The binder, a nanobody, covered a surface of a YxeA family protein formed by β-strands and adjoining loops, where polar and charged side chains lay beside an exposed aromatic ring. All structures and outcomes described here were computed, and none rests on a measured affinity.

Target sequence: MFKDQAYTQIKGEGKLDNQHKQYEYTLPAYNEKGEEIQLTFSKFGEDQFKQGAYLRLYMKDKDGKKVVTSYEEVKKEELPDKVKEKLQATP

Starting binder sequence: QLQLVESGGGLVQAGGSMRLSCAASGSIIGYTVGWHRQAPGKQRELVAAISDGITVYDDSVKGRFTISRDNTKNTVYLQMNSLKVEDTAVYYCARWDSYTPPYDPYWGQGTQVTVSS

This is the structural model for those sequences.
């Protein structure tokens, strides 16, 4: 199954959602062409993502919006070149 | 429509054990499944949850309760040991999206657990 993908870098702490035992993040993400989308996603468990970690986010369309369906941590070398440019330009 | 059916509740003496089951009519893979409880006059609170092999527990039950799941049966279990009177509550199974709001929770009907001294 083909999924839409975007990439982000963890900058800032997640918002604690103690009711669901998770941390919620809202961050800019970029597709392979460098097009930006703001995505909200959560990390289940008691630990936040490490600051500066790179994520590949998998998405689907839901009610006219892209929503994250899963993610994985990736190395900087796995980022498309256009994504590297966008993440370096973002403070 | 997804259905969650809890079973295994009942009356048990303090210090005893009980195992709750939550059977889902559909797949639980890729979701978080958890147990919440609601005692009379209190808000529903998360007791334990499991997602992709990661488990979390409320501090009041750590070391006494164990959540597990069997993906081939679409079933999640709560093993409750060393039960205390304060564990008395209706226990609800819930399934929600693991990754993105509004998480779209589905709830079971609940099963009563009563711990007598």
């Amino acid at each position: 199954m083909f999924k839409d993908q975007a990439y982000t870098q963890i900058k800032g702490e997640g918002k604690l959602d103690n009711q669901h035992k998770q941390y919620e993040y809202t961050l800019p993400a970029y597709n392979e062409k460098g097009e930006e989308i703001q995505l909200t996603f959560s990390k289940f468990g008691e630990d936040q993502f490490k600051q500066g970690a790179y994520l590949r986010l998998y998405m689907k369309d839901k009610d006219g919006k892209k929503v994250v369906t899963s993610y994985e941590e990736v190395k900087k070398e796995e980022l498309p070149d256009k994504v590297k440019e966008k993440l370096q330009a973002t403070p | 429509q997804l259905q969650l059916v809890e079973s295994g509740g009942g009356l048990v003496q303090a210090g005893g054990s009980m195992r709750l089951s939550c059977a889902a009519s559909g797949s639980i893979i890729g979701y978080t499944v958890g147990w919440h409880r609601q005692a009379p006059g209190k808000q529903r609170e998360l007791v334990a949850a499991i997602s992709d092999g990661i488990t979390v527990y409320d501090d009041s039950v750590k070391g006494r309760f164990t959540i597990s799941r069997d993906n081939t049966k679409n079933t999640v279990y709560l093993q409750m040991n060393s039960l205390k009177v304060e564990d008395t509550a209706v226990y609800y199974c819930a399934r929600w999206d693991s990754y993105t709001p509004p998480y779209d929770p589905y709830w079971g009907q609940g099963t009563q657990v009563t711990v007598s001294s």

Residues were numbered sequentially along each chain, without an antibody numbering scheme. In the starting model, the binder's CDR1 and CDR2 loops gathered around target Phe44, while in CDR3, Trp96 rested against target His20 and Tyr99 paired its backbone with that of target Ser42. Each candidate was made from, and compared with, the best design so far, termed the incumbent.

## Candidate 1: position 97

The model indicated that serine in place of Asp97 strengthened the interface. In CDR3, the aspartate had made no lasting contact, and the serine only grazed target Gln22, although binder Thr100 gained packing against target Val68. The benefit may therefore have been indirect, with removal of a charge letting the loop settle differently. The edit was carried forward.

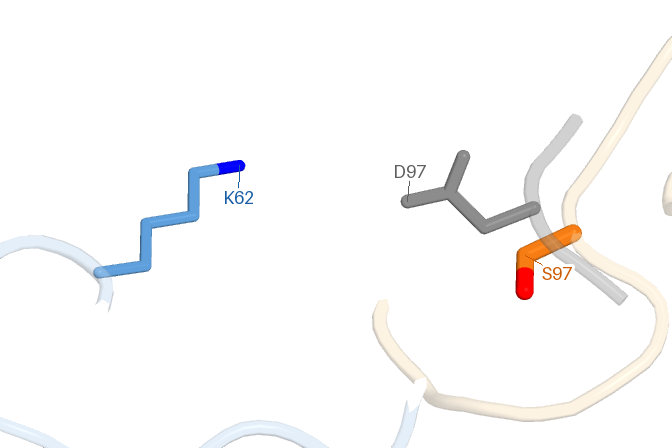
Serine in place of Asp97 is shown with target Lys62, with the old side chain gray, the new one orange and the target blue. Throughout, dashed lines are the polar contacts of just the one model drawn; the text follows the consensus of the predictions, so the two can differ.

## Candidate 2: positions 32, 51 and 102

Carrying valine in place of Thr32, leucine in place of Ser51 and arginine in place of Pro102, the nanobody was predicted to bind more strongly than the incumbent. Positions 32 in CDR1 and 51 in CDR2 still met target Phe44, now with nonpolar side chains suited to its ring. In CDR3, Arg102 brushed target His20 and Glu24, where proline had no stable contact.

Hydrogen bonds appeared from binder His36 and Thr100 to the backbones of target Gln19 and Val68, respectively, and from the binder's Ser98 backbone to target Gln22, while binder Pro101 left target Thr40. This comparison could not apportion the credit, and all three edits were kept.

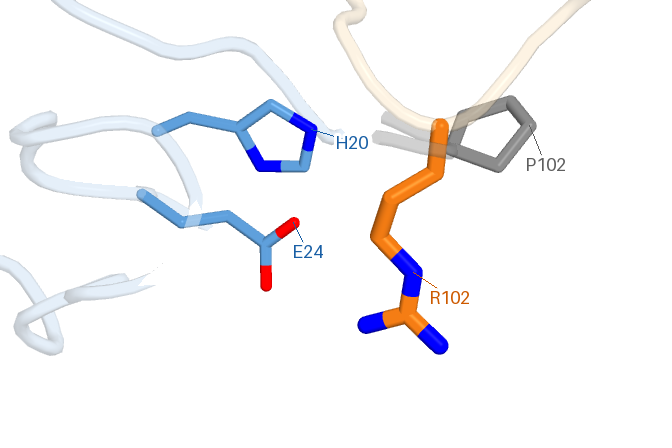
Arginine in place of Pro102 is shown with target His20 and Glu24.

## Candidate 3: position 101

What glutamine in place of Pro101 produced was much weaker predicted binding. This CDR3 proline had lain against target His20 and Ser42, whereas glutamine lay against Glu24 and Thr40. Binder Tyr103 gained contact with target His20, but Trp96 lost it, and framework residues His36 and Leu46 parted from target Gln19. Proline's rigid ring may have held the loop in a shape that supported these contacts. The incumbent stood.

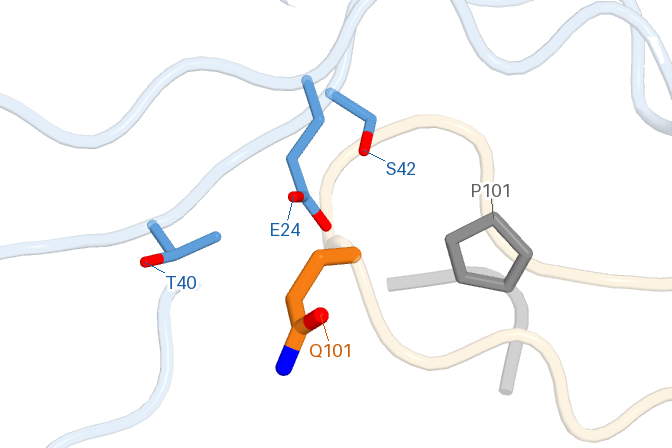
Glutamine in place of Pro101 is shown with target Glu24, Thr40 and Ser42, with the old binder laid onto the new pose.

## Candidate 4: position 101

Histidine in place of Pro101, within the same binding loop, disfavored binding in the model. Like glutamine, it met target Glu24 and Thr40, with the same gains and losses around target Gln19 and His20. That such different side chains caused the same rearrangement suggested that losing proline was the problem, though the contacts did not explain why histidine cost less. Pro101 was retained.

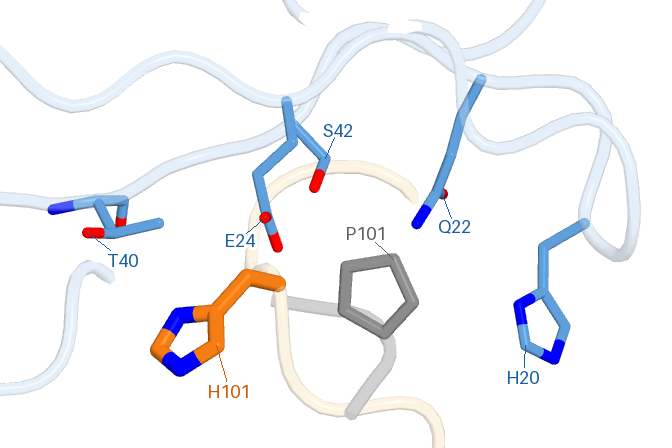
Histidine in place of Pro101 is shown with target His20, Gln22, Glu24, Thr40 and Ser42.

## Candidate 5: position 51

Applied to the incumbent, valine in place of Leu51 was predicted to be highly detrimental to binding. Both residues touched target Phe44, but with valine, binder Trp96 and Ser98 lost their hydrogen bonds to target Gln22. The shorter side chain may have filled the space beside the ring less well, altering how CDR3 was seated. Leucine stayed.

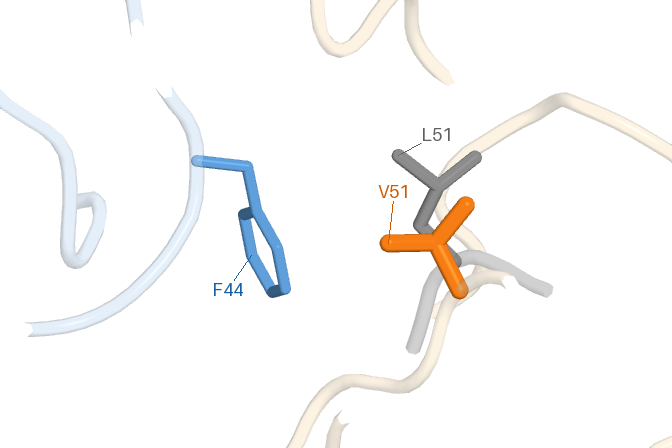
Valine in place of Leu51 is shown with target Phe44.

## Candidate 6: position 96

According to the model, serine in place of Trp96 greatly weakened the interface. The tryptophan had both leaned on target His20 and hydrogen-bonded to Gln22, and the much smaller serine did neither. The binder's framework contacts with target Gln19 and its Ser98 bond to target Gln22 also disappeared. New packing of binder Pro101 against target Glu24 and Thr40 apparently could not compensate, and the edit was dropped.

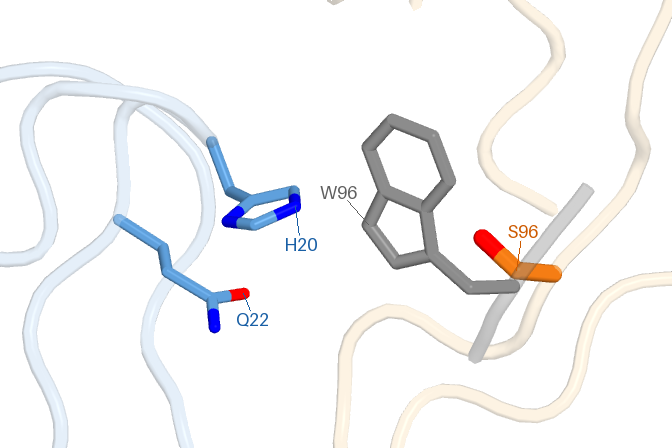
Serine in place of Trp96 is shown with target His20 and Gln22.

## Candidate 7: position 105

With glutamate in place of Pro105, the nanobody was expected to be a stronger binder than the incumbent. The proline, late in CDR3, had not engaged the target steadily, whereas glutamate hydrogen-bonded to target His20, whose imidazole is a natural partner for a carboxylate. The backbone of binder Tyr103 also bonded to target Lys62. These gains seemingly outweighed the packing lost by binder Leu46 at target Gln19 and His20, and by binder Pro101 at target Ser42. This candidate became the incumbent.

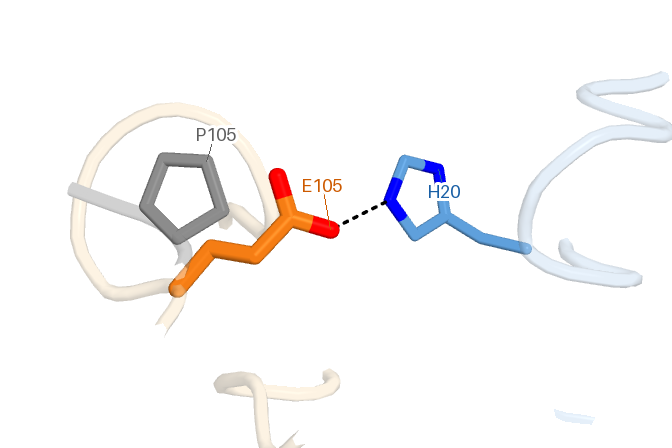
Glutamate in place of Pro105 is shown with target His20.

## Candidate 8: positions 51, 98 and 105

Together, valine in place of Leu51, phenylalanine in place of Ser98 and threonine in place of Glu105 produced much weaker computed binding. The contacts offered little explanation: Val51 still met target Phe44, Phe98 kept the backbone bond to target Gln22 while also reaching Phe44, and Thr105 still bonded to target His20. Valine was a plausible cause, having been costly alone, but the other edits could not be judged separately. None was kept.

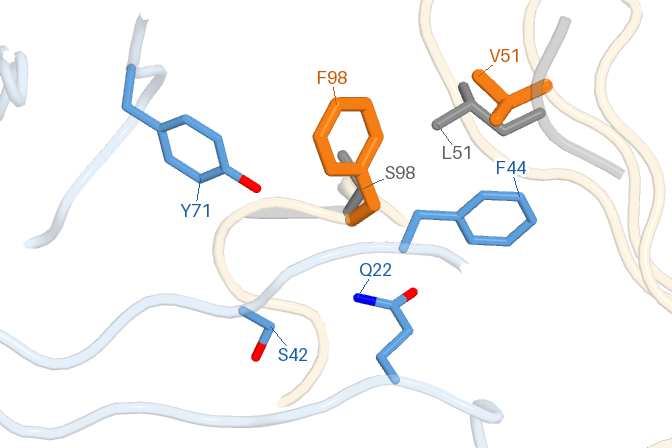
Phenylalanine in place of Ser98 and valine in place of Leu51 are shown with target Gln22, Ser42, Phe44 and Tyr71.

## Candidate 9: position 32

Threonine in place of Val32, a return to the starting residue within CDR1, disfavored predicted binding. Contact with target Phe44 persisted, but binder Trp96 lost its hydrogen bond to target Gln22, even as binder Pro101 reached that glutamine and Tyr103 bonded to target Lys65. Since threonine and valine have nearly the same shape, a methyl group appeared to suit the aromatic patch better than a hydroxyl. Valine remained.

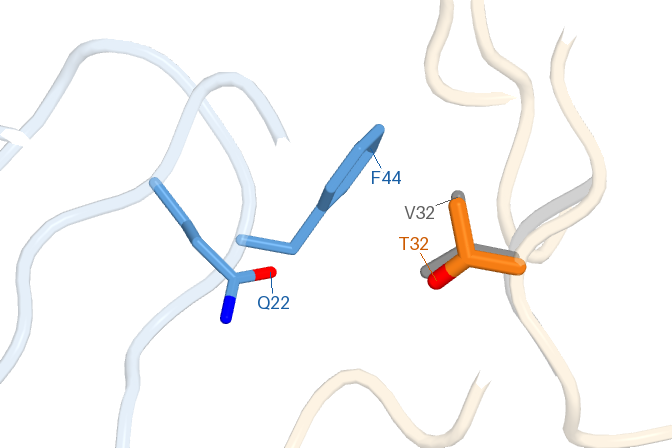
Threonine in place of Val32 is shown with target Gln22 and Phe44.

## Candidate 10: positions 56, 98 and 100

Applied together, alanine in place of Val56, proline in place of Ser98 and glycine in place of Thr100 were predicted to be detrimental. In CDR2, Ala56 still reached target Lys21 but no longer Phe44. Pro98, which lacks a backbone NH, lost the bond to target Gln22 and merely skimmed the nearby surface. Gly100 gave up packing against target Val67 and Val68 and the bond to the latter's backbone. Any of these losses could have mattered, despite binder Leu46 regaining target Gln19, and the incumbent was unchanged.

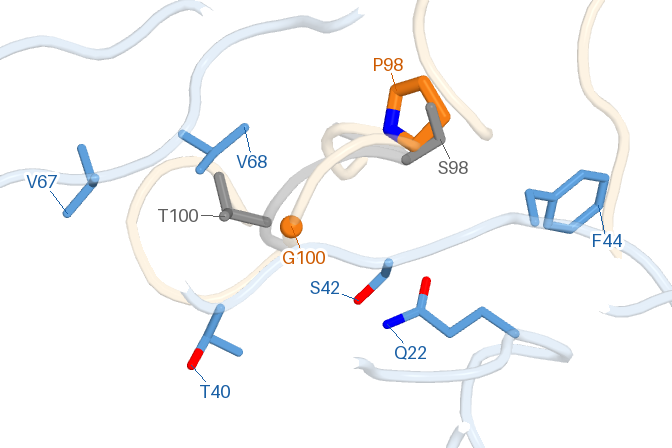
Proline in place of Ser98 and glycine in place of Thr100 are shown with target Gln22, Thr40, Ser42, Phe44, Val67 and Val68.

## Candidate 11: positions 51, 99 and 105

The model indicated that tyrosine in place of Leu51, asparagine in place of Tyr99 and tyrosine in place of Glu105 severely weakened the interface. The binder could not be placed reliably, so its new contacts were unknown. Removing the Tyr99 ring from target Thr69, Ser70 and Tyr71, crowding target Phe44 and losing the carboxylate beside target His20 were all possible causes. The candidate was set aside.

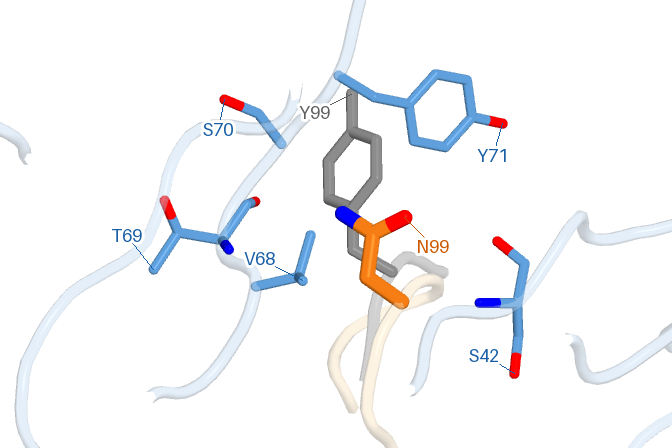
Asparagine in place of Tyr99 is shown with target Ser42, Val68, Thr69, Ser70 and Tyr71.

## Candidate 12: positions 29, 57 and 100

Carrying alanine in place of Ile29, tryptophan in place of Tyr57 and asparagine in place of Thr100, the nanobody was predicted to bind more strongly than the incumbent. Position 29 in CDR1 had no persistent contact before or after, and position 57 in CDR2 still only grazed target Lys21. Asn100 preserved the hydrogen bond to the target's Val68 backbone without threonine's packing, and binder Tyr103 lost its backbone bond to target Lys62. The contacts did not account for the gain. All three edits were carried forward.

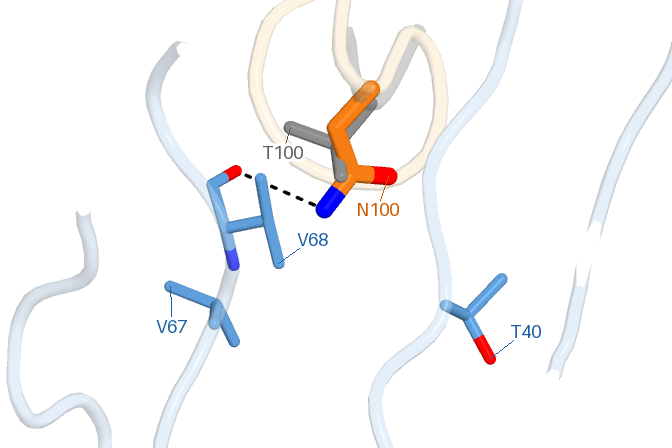
Asparagine in place of Thr100 is shown with target Thr40, Val67 and Val68.

## Candidate 13: position 103

What phenylalanine in place of Tyr103 produced was essentially unaltered predicted binding. This CDR3 tyrosine had hydrogen-bonded to target Lys60 and lain against Lys60, Lys62, Val67 and Thr69, whereas phenylalanine retained only Val67. The hydroxyl therefore seemed to add little, perhaps because water can serve a surface lysine equally well. The incumbent kept its tyrosine.

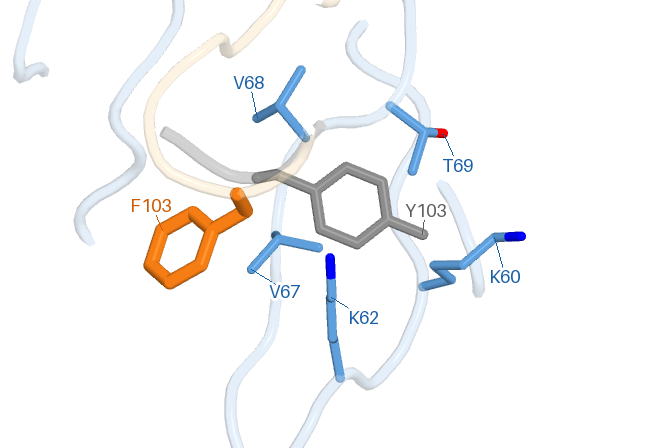
Phenylalanine in place of Tyr103 is shown with target Lys60, Lys62, Val67, Val68 and Thr69.

## Candidate 14: positions 96, 97 and 99

Arginine in place of Trp96, leucine in place of Ser97 and valine in place of Tyr99, all within CDR3, strongly disfavored modelled binding. Arg96 bonded to target Gln22 but no longer covered His20, and Leu97 scarcely reached target Thr69. Val99 still met target Tyr71, but lost Thr69 and Ser70 and traded backbone pairing with Ser42 for a bond to Gln22.

The pose shifted, and binder His36, Ser98 and Asn100 lost their hydrogen bonds. New contacts, including a salt bridge from binder Asp104 to target Lys62, apparently fell short of compensating. No single edit could be blamed, and none was kept.

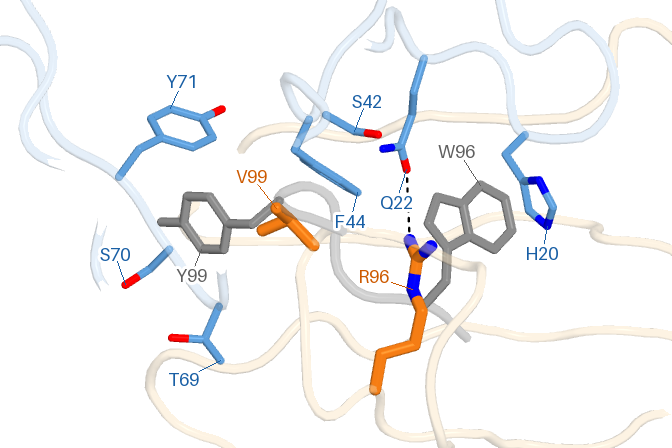
Valine in place of Tyr99 and arginine in place of Trp96 are shown with target His20, Gln22, Ser42, Phe44, Thr69, Ser70 and Tyr71.

## Candidate 15: position 98

Applied to the incumbent, glycine in place of Ser98 was predicted to be about neutral for binding. This position bonded to target Gln22 through its backbone, and glycine did likewise, which probably explained why the side chain was dispensable. Serine was retained.

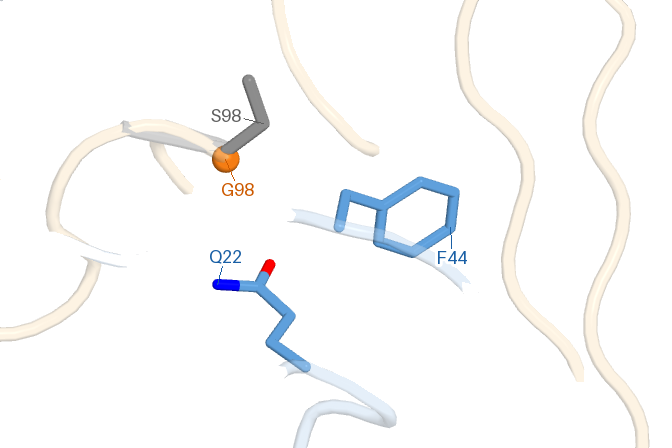
Glycine in place of Ser98 is shown with target Gln22 and Phe44.

## Candidate 16: positions 56, 100 and 103

In the model, leucine in place of Val56, leucine in place of Asn100 and asparagine in place of Tyr103 greatly weakened the interface. Leu56 stayed on target Phe44 but exchanged Lys21 for Gly45 and Glu46. Leu100, whose side chain cannot hydrogen-bond, left target Val68 for Thr40. Asn103 replaced the tyrosine's broad contacts with a backbone bond to target Lys62. Each change may have contributed, and the incumbent stood.

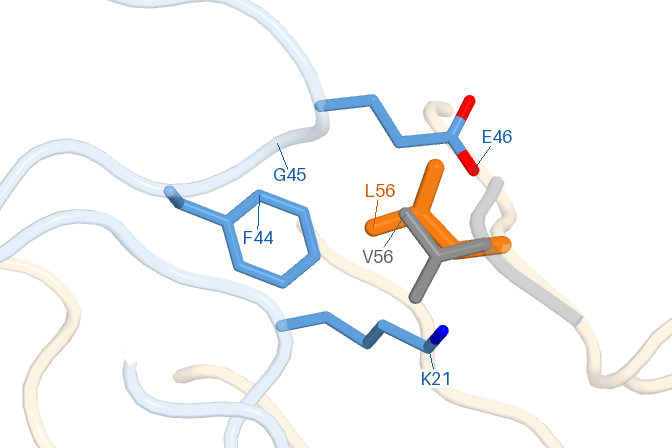
Leucine in place of Val56 is shown with target Lys21, Phe44, Gly45 and Glu46.

## The resulting design and the target's preferences

The best design was candidate 12, which had a confidently modelled interface and was predicted to bind far better than the starting nanobody. It had acquired Ala29, Val32, Leu51, Trp57, Ser97, Asn100, Arg102 and Glu105.

Final binder sequence: QLQLVESGGGLVQAGGSMRLSCAASGSIAGYVVGWHRQAPGKQRELVAAILDGITVWDDSVKGRFTISRDNTKNTVYLQMNSLKVEDTAVYYCARWSSYNPRYDEYWGQGTQVTVSS

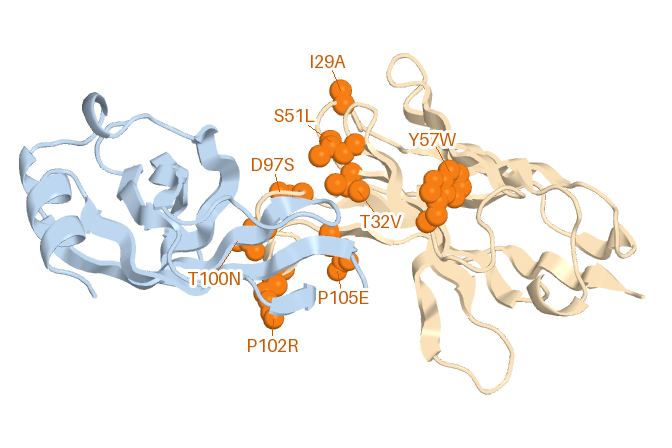
The final complex is shown with the target pale blue, the binder pale orange and the side chains that differ from the start as orange spheres.

The predictions favored a nonpolar cradle for target Phe44, built from binder Val32, Ala49, Leu51, Ile54 and Val56. Around target His20 and Gln22, they favored a large aromatic hydrogen-bond donor at binder position 96, serine over aspartate at 97, a rigid proline at 101 and glutamate over proline at 105. The best design also used Tyr99 to pair with target Ser42 and cover Thr69 to Tyr71, a polar residue at 100 to bond to the target's Val68 backbone, and Arg102 to form a salt bridge with target Glu24, although none of these positions was edited alone.

The binder tolerated glycine at 98, which kept the backbone bond, and phenylalanine at 103, which kept the ring. The predictions argued against threonine at 32, shortening Leu51 to valine, shrinking Trp96 or replacing Pro101 and, less certainly because other edits came with them, against proline at 98 or removing the aromatic rings at 99 and 103.